Interviewer: The target is peptide chain release factor 1 from Bacteroidota, with this sequence: MGENQLITKLEGLYHKFEEVSTFITDPAVIADMKRFVKLNKEYHELEQIVNAGKRYKKLLANLSEAKELLDTENDEEMRSMAKAEIDEIEPQIATLEEEIKLLLIHFSISFSHLLQMASIGFYFMLP

The starting minibinder is: PPKFTPKELEAMKIARIYFGDAGDNPDEGLENIELEFFKELKKRGYSDEFIEKFLDKMFDQYLQ

Folding the sequences together gives this model.
């Protein structure tokens, strides 16, 4: 999964988080305990990936700034500092990307409406 | 309605076994559940390419 595809999927989840956040305050949802428990779990898990996505975007921005400094700066000490920052950030990005990919897989399956429909025979309802 | 191949429908049924309704098994052995699901699909002969496309399709449905 590439960086652009990962960012696009995260943006979809940000929108989903806003939607779920609205639903967990709905009195009709709160009255339905089974639905409320499921939505609260979904909300909490979405919050985790939203926070991870914010850290990811910040690391990408910091890396971009360090690389630009390295490309434009003539002072060797400043260039050395930029190189050290890049070396520190790149492993953190790689680790966070793997964490995010696993969370995306979790969401694609655990909260899928189609998974529930397959369980109740949705397949046999097609013309 | 989205069109799914018989192989995709089989993968969905397997995913139901592993991921189920979030309210049905909140406390039990869910660590590395994605890894166990992938192991089961590969044991049944699903390719990495199929699994990747299947997961993308499921993710798109989740966002809708």
């Amino acid at each position: 999964m590439g960086e652009n595809q990962l960012i696009t999927k995260l943006e979809g989840l940000y929108h989903k988080f806003e939607e779920v956040s609205t639903f967990i305050t709905d009195p009709a949802v709160i009255a339905d305990m089974k639905r409320f428990v499921k939505l609260n779990k979904e909300y909490h898990e979405l919050e985790q990936i939203v926070n991870a996505g914010k850290r990811y975007k910040k690391l990408l921005a910091n890396l971009s700034e360090a690389k630009e400094l390295l490309d434009t700066e003539n002072d060797e000490e400043m260039r050395s500092m930029a190189k050290a920052e890049i070396d520190e950030i790149e492993p953190q990005i790689a680790t966070l990307e793997e964490e995010i990919k696993l969370l995306l897989i979790h969401f694609s399956i655990s909260f899928s409406h189609l998974l529930q429909m397959a369980s109740i025979g949705f397949y046999f309802m097609l013309p | 309605p989205p069109k799914f191949t018989p192989k995709e429908l089989e993968a969905m049924k397997i995913a139901r076994i592993y991921f189920g309704d979030a309210g049905d098994n909140p406390d039990e052995g869910l660590e590395n559940i994605e890894l166990e699901f992938f192991k089961e699909l590969k044991k049944r002969g699903y390719s990495d390419e199929f699994i990747e496309k299947f997961l993308d399709k499921m993710f798109d449905q989740y966002l809708q």

Designer: Every structure and outcome here is computed rather than measured.

Interviewer: Relative to the starting design, is the variant with M12L, G20A and M58L a tighter or a looser binder?

Designer: Looser, the prediction says. The binder's Met58 rests against target Ser108, Met12 grazes target Leu115, and loop residue Gly20 has no lasting contact. The variant cannot be placed reliably on the target, so the cause is unclear.

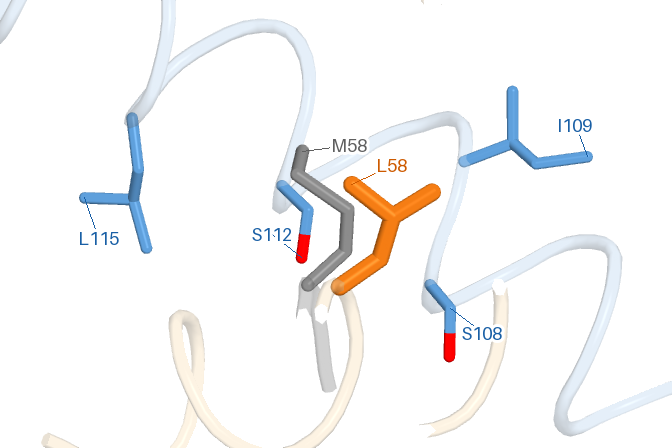
M58L beside target Ser108, Ile109 and Ser112, with the old side chain gray, the new one orange and target residues blue. In every panel, a dashed line is a polar contact in that particular model; the text goes by what most predictions agree on, which may be fewer bonds.

Interviewer: Are E31N and M58L tolerated without loss of affinity?

Designer: No, predicted affinity falls. The binder's Glu31, in helix 2, has no steady partner to lose, while Met58, in helix 3, does. Leucine is branched and less flexible than methionine, so it may fit differently, but the binding mode is too uncertain to tell.

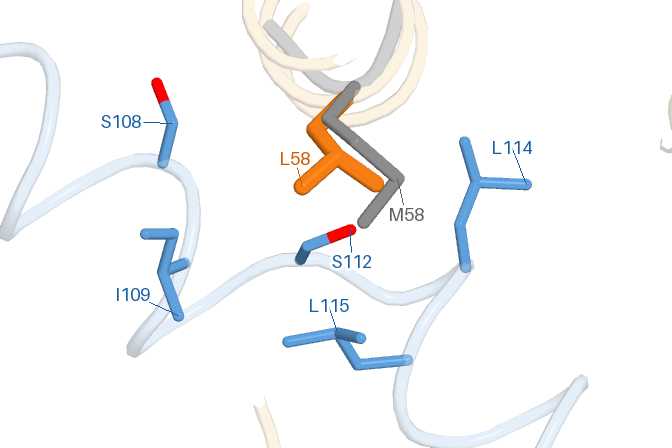
M58L with target Ser108, Ile109, Ser112 and Leu114.

Interviewer: Would M12L, I17E and F38L make a stronger or a weaker candidate?

Designer: Stronger, as modelled, and this becomes the running best. The binder's Leu12 brushes target Leu114 and Ala118 as well as Leu115, and Leu38 keeps phenylalanine's contact with target Ile105. Position 17 stays off the interface. Binder Met58 gains target Ile109 and Leu114, and Ala22 gains Ser110, though Leu55 loses Ile109. Better hydrophobic packing may explain the result, but no single swap can take the credit.

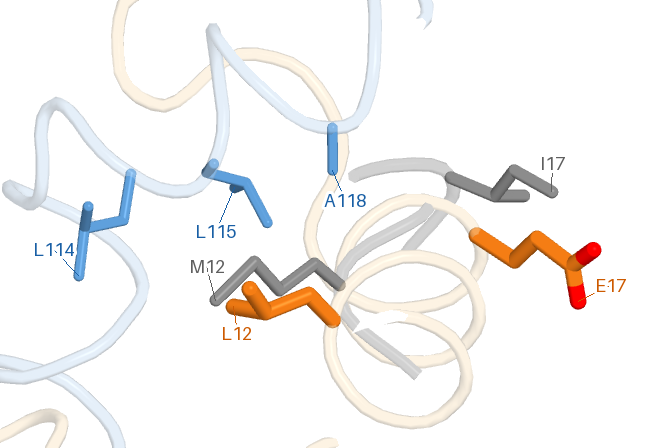
M12L and I17E, with target Leu114, Leu115 and Ala118.

Interviewer: Against the running best, do K13E, R16M and M58L tighten or loosen binding?

Designer: They are predicted to loosen it greatly. Binder Arg16 lies against target Ser119, and Met58 against Ser108, Ile109 and Leu114, while Lys13 has no steady partner. The swaps also make helix 1 more negative, but with no trustworthy complex, I cannot separate charge from shape.

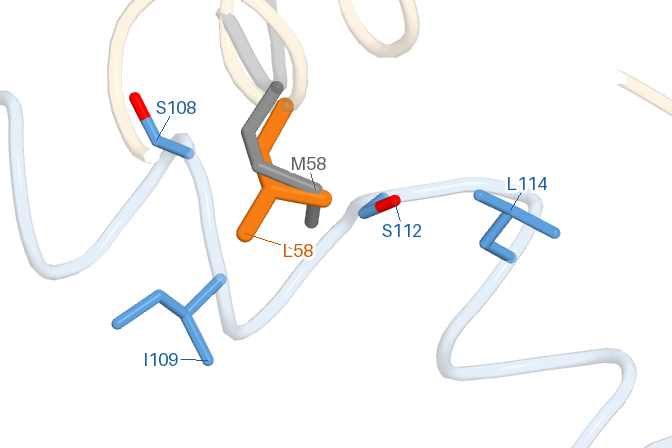
M58L among target Ser108, Ile109, Ser112 and Leu114.

Interviewer: Does the binder tolerate A22L with L38V?

Designer: No, computed affinity drops sharply, and the placement becomes uncertain. Binder Ala22 sits in a loop against target Ser110, where leucine may be too bulky. Valine at 38 is shorter and less suited to a helix, and might not reach target Ile105.

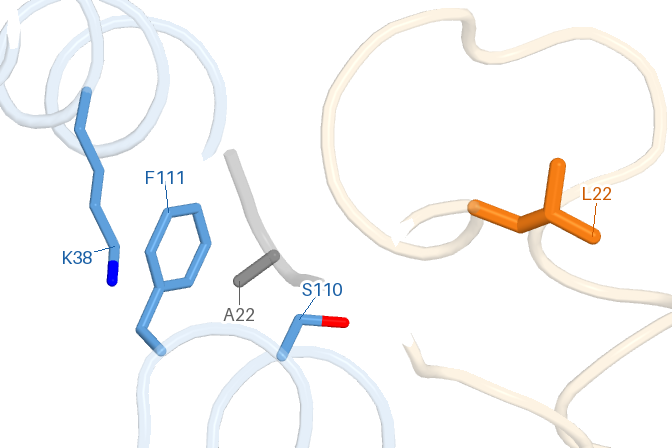
A22L laid onto the earlier design's pose, near target Lys38, Ser110 and Phe111.

Interviewer: Is a variant with F59L and Q61A a stronger or a weaker prospect?

Designer: Weaker, by prediction. The binder's Phe59, in helix 3, spans target Lys9, Leu13, Leu104 and Ser108. The binder shifts, leaving Leu59 against only target Phe107, while Ala61 gives up glutamine's contact with target Leu114. A new salt bridge from binder Asp60 to target Lys9 apparently does not compensate.

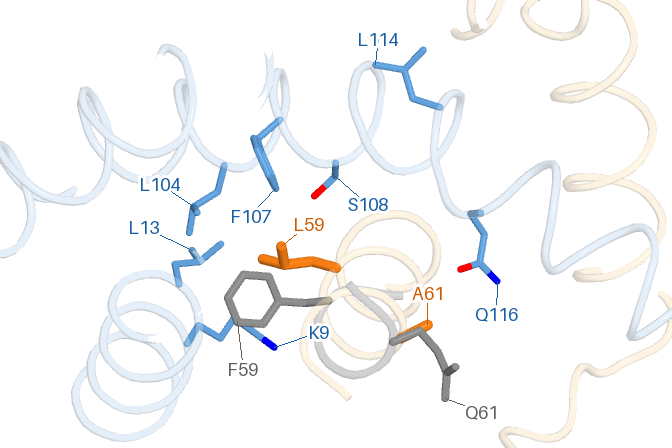
F59L and Q61A, with target Lys9, Leu13, Phe107 and Leu114.

Interviewer: With L12H, F59I and Y62F, is binding tighter or looser?

Designer: Looser, in a prediction that finds no dependable arrangement. Binder Tyr62 nestles among target Leu13, Lys16, Phe107 and Phe111 and hydrogen-bonds to Glu42. Phenylalanine keeps the ring but lacks the hydroxyl. The variant also removes the ring at 59 and puts polar histidine near target Leu114 and Leu115, so any swap could contribute.

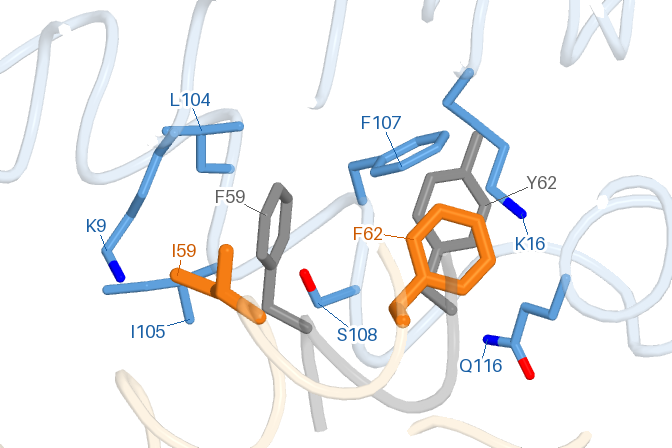
Y62F and F59I, with target Lys9, Lys16, Phe107 and Ser108.

Interviewer: Can E34V and F59L go in without costing affinity?

Designer: No, the model expects a loss. Binder Val34 keeps glutamate's contacts with target Leu102, Ile105 and His106, but not its hydrogen bond to His106. Leu59 holds target Lys9, Leu13 and Ser108 but misses Leu104. Either loss might matter.

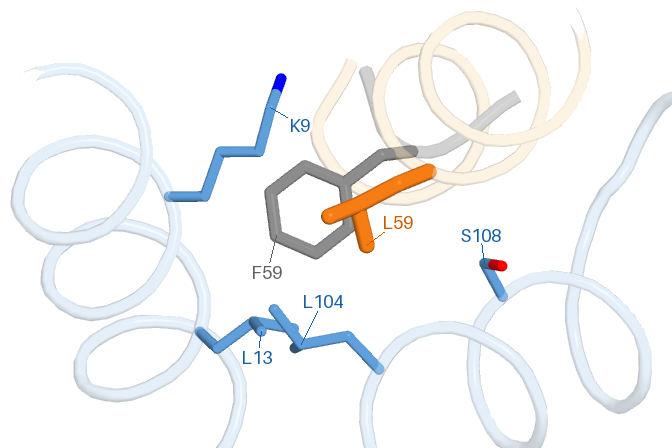
F59L facing target Lys9, Leu13, Leu104 and Ser108.

Interviewer: Would P2T with F59V be a stronger or a weaker candidate?

Designer: Much weaker, the modelling suggests, with no credible docked position. The binder's Pro2, near its N-terminus, touches target Leu114, and threonine is more polar and flexible. Valine at 59 may be too short to cover what phenylalanine does.

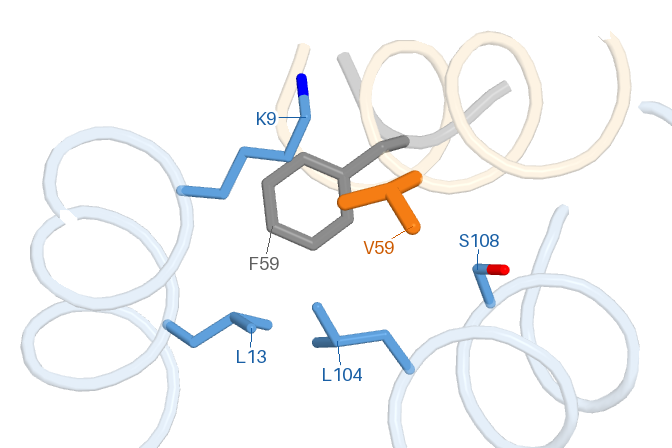
F59V with target Lys9, Leu13, Leu104 and Ser108.

Interviewer: Do E34V and E36A give a tighter or a looser binder?

Designer: Tighter, as computed, and both swaps enter the running best. Binder Val34 again meets target Leu102, Ile105 and His106, a largely hydrophobic patch that plausibly suits it better than a charge. Position 36 has no steady contact before or after. Binder Asp24 gains a salt bridge to target Lys41. Phe59 loses target Leu104 here too, so that loss alone cannot explain the earlier E34V result.

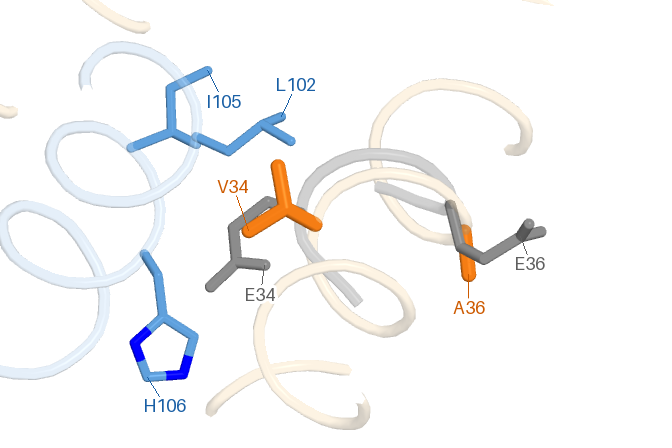
E34V and E36A, with target Leu102, Ile105 and His106.

Interviewer: Are R16M, M58L and F59L tolerated?

Designer: No, modelled affinity declines. Binder position 16 trades target Leu115 and Ser119 for Ala118, and position 58 trades Ile109 for Leu114. Leu59 keeps phenylalanine's partners and adds target Leu104. Losing the Ile109 contact may matter, but the contacts give no clear explanation.

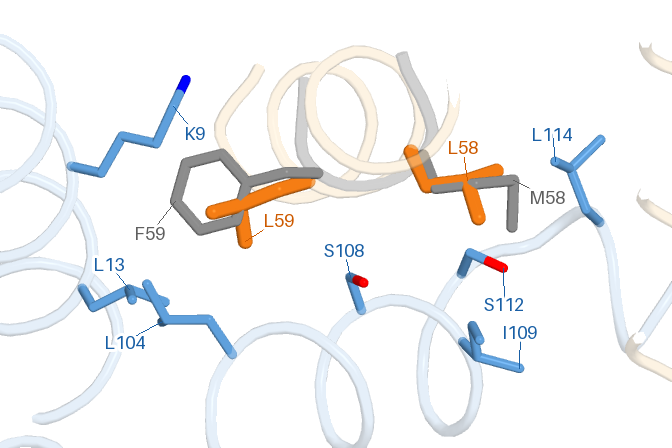
F59L and M58L, with target Leu13, Leu104, Ile109 and Leu114.

Interviewer: Do A15L and R16L make the candidate stronger or weaker?

Designer: Far weaker, according to the prediction, and its position is unresolved. Binder Ala15 just reaches target Ile109 and Leu115, and leucine could crowd that space. The other swap removes the long, charged side chain lying along target Leu115 and Ser119.

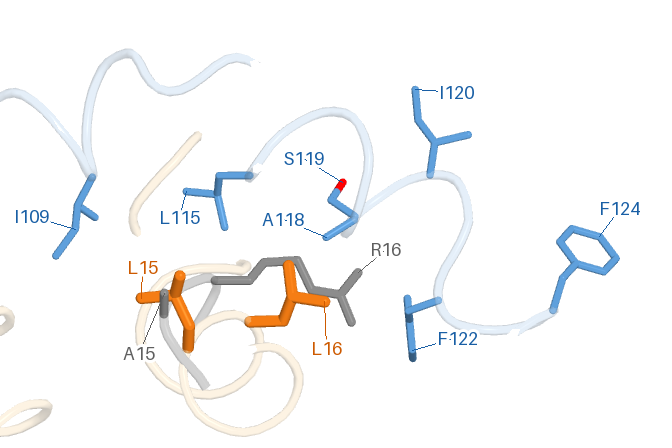
R16L and A15L near target Ile109, Leu115, Ala118 and Ser119.

Interviewer: Is binding tighter or looser with L12Q, D56Y and Q61F?

Designer: Predicted binding is much looser, with no reliable fit to inspect. Binder Asp56 hydrogen-bonds to target Gln5 and forms a salt bridge with Lys9, which tyrosine cannot reproduce. Both other swaps border target Leu114, adding polarity at 12 and bulk at 61.

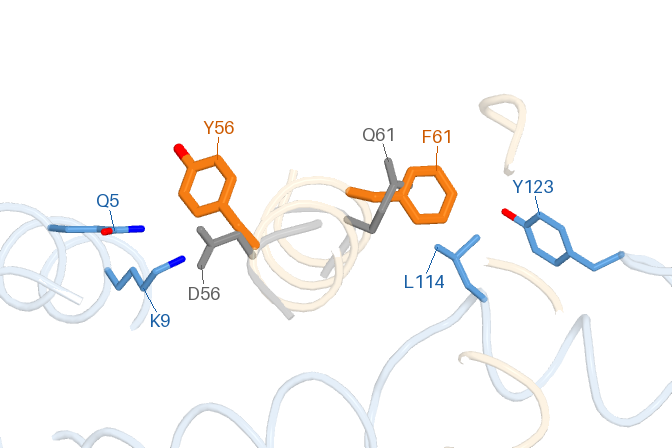
D56Y and Q61F laid onto the earlier design's pose, with target Gln5, Lys9 and Leu114.

Interviewer: Does affinity survive R16D and F59G?

Designer: No, the computed loss is large, and the model cannot settle on a complex. Aspartate shortens binder position 16 and reverses its charge. Glycine removes the ring resting on target Lys9, Leu13 and Ser108, and may destabilize helix 3.

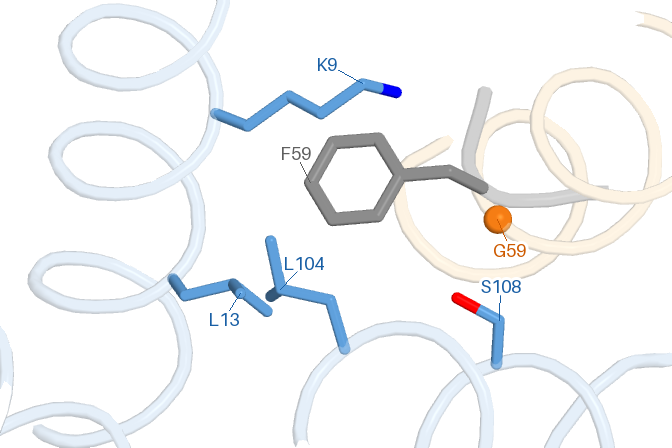
F59G opposite target Lys9, Leu13, Leu104 and Ser108.

Interviewer: Would A15G with M58L be a stronger or a weaker candidate?

Designer: Far stronger, as predicted, making it the running best. Binder Gly15 only skims target Ile109, and the binder shifts. Where methionine touches just Ile109, Leu58 meets target Ser108, Ile109 and Ser112, with a backbone hydrogen bond to Ser112. Binder Leu12 now reaches Ile109, and Arg16 leaves target Ser119 to hydrogen-bond with Ile109's backbone. Removing the methyl at 15 may permit this seating. Earlier M58L variants fare poorly, so leucine's value probably depends on its surroundings.

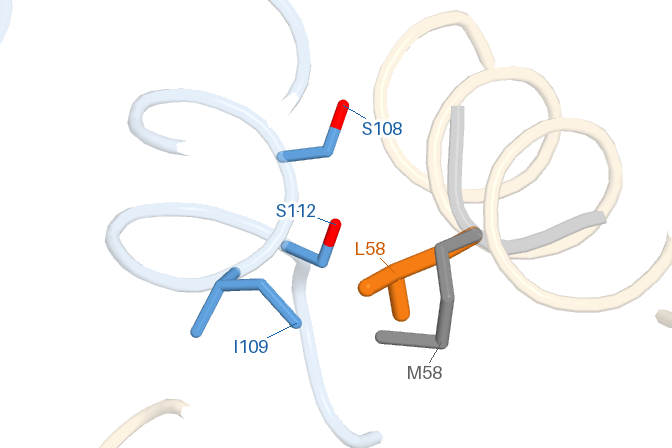
M58L beside target Ser108, Ile109 and Ser112.

Interviewer: Do R16M, G20A and F59L tighten or loosen binding?

Designer: Neither; predicted affinity is about the same, and the running best stays. Binder Met16 gives up arginine's hydrogen bonds to the backbone of target Ile109 and Ser112, and leans on Leu115 instead. Position 20 remains without a partner. Leu59 keeps target Lys9 and Leu13 and adds Leu104, while binder Asp60 pairs with Lys9. Gains and losses may cancel.

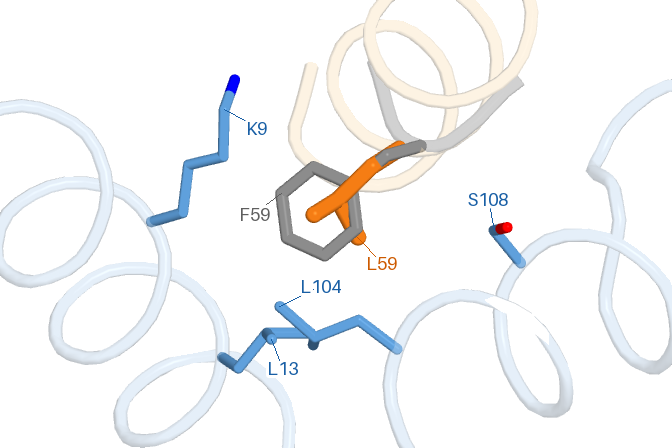
F59L among target Lys9, Leu13, Leu104 and Ser108.

Interviewer: Which design is best overall?

Designer: The one carrying M12L, A15G, I17E, E34V, E36A, F38L and M58L. It is predicted to bind far better than the start, with a confidently modelled interface: PPKFTPKELEALKIGREYFGDAGDNPDEGLENIVLAFLKELKKRGYSDEFIEKFLDKLFDQYLQ

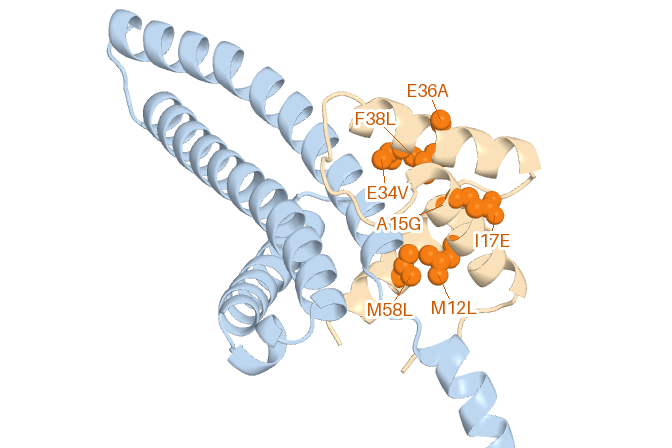
The final complex, with the target pale blue, the binder pale orange and side chains that differ from the start as orange spheres.

Interviewer: What does this target want from a binder?

Designer: The predictions favor hydrophobic cover along the target helix bearing Leu102, Ile105, His106 and Ile109. Binder Leu12, Phe19, Phe37, Phe54, Leu55 and Leu58 surround Ile109, while Leu30 and Val34 cover Leu102 and His106. They also favor small residues at binder positions 15 and 22, and Tyr62 between target Leu13 and Phe111, hydrogen-bonded to Glu42. Binder Asp56 supplies a negative charge for target Lys9, and Arg16 bonds to the target backbone, although one variant holds level with methionine there.

Binder position 59 seems to want a sizeable hydrophobic side chain against target Lys9 and Leu13. Phenylalanine is the safer choice, and leucine at best accompanies a tie. The predictions argue against valine or glycine there, bulk at 15 or 22, polar residues at 12 and losing the charge at 56. Since the swaps come in groups, these preferences remain inferences.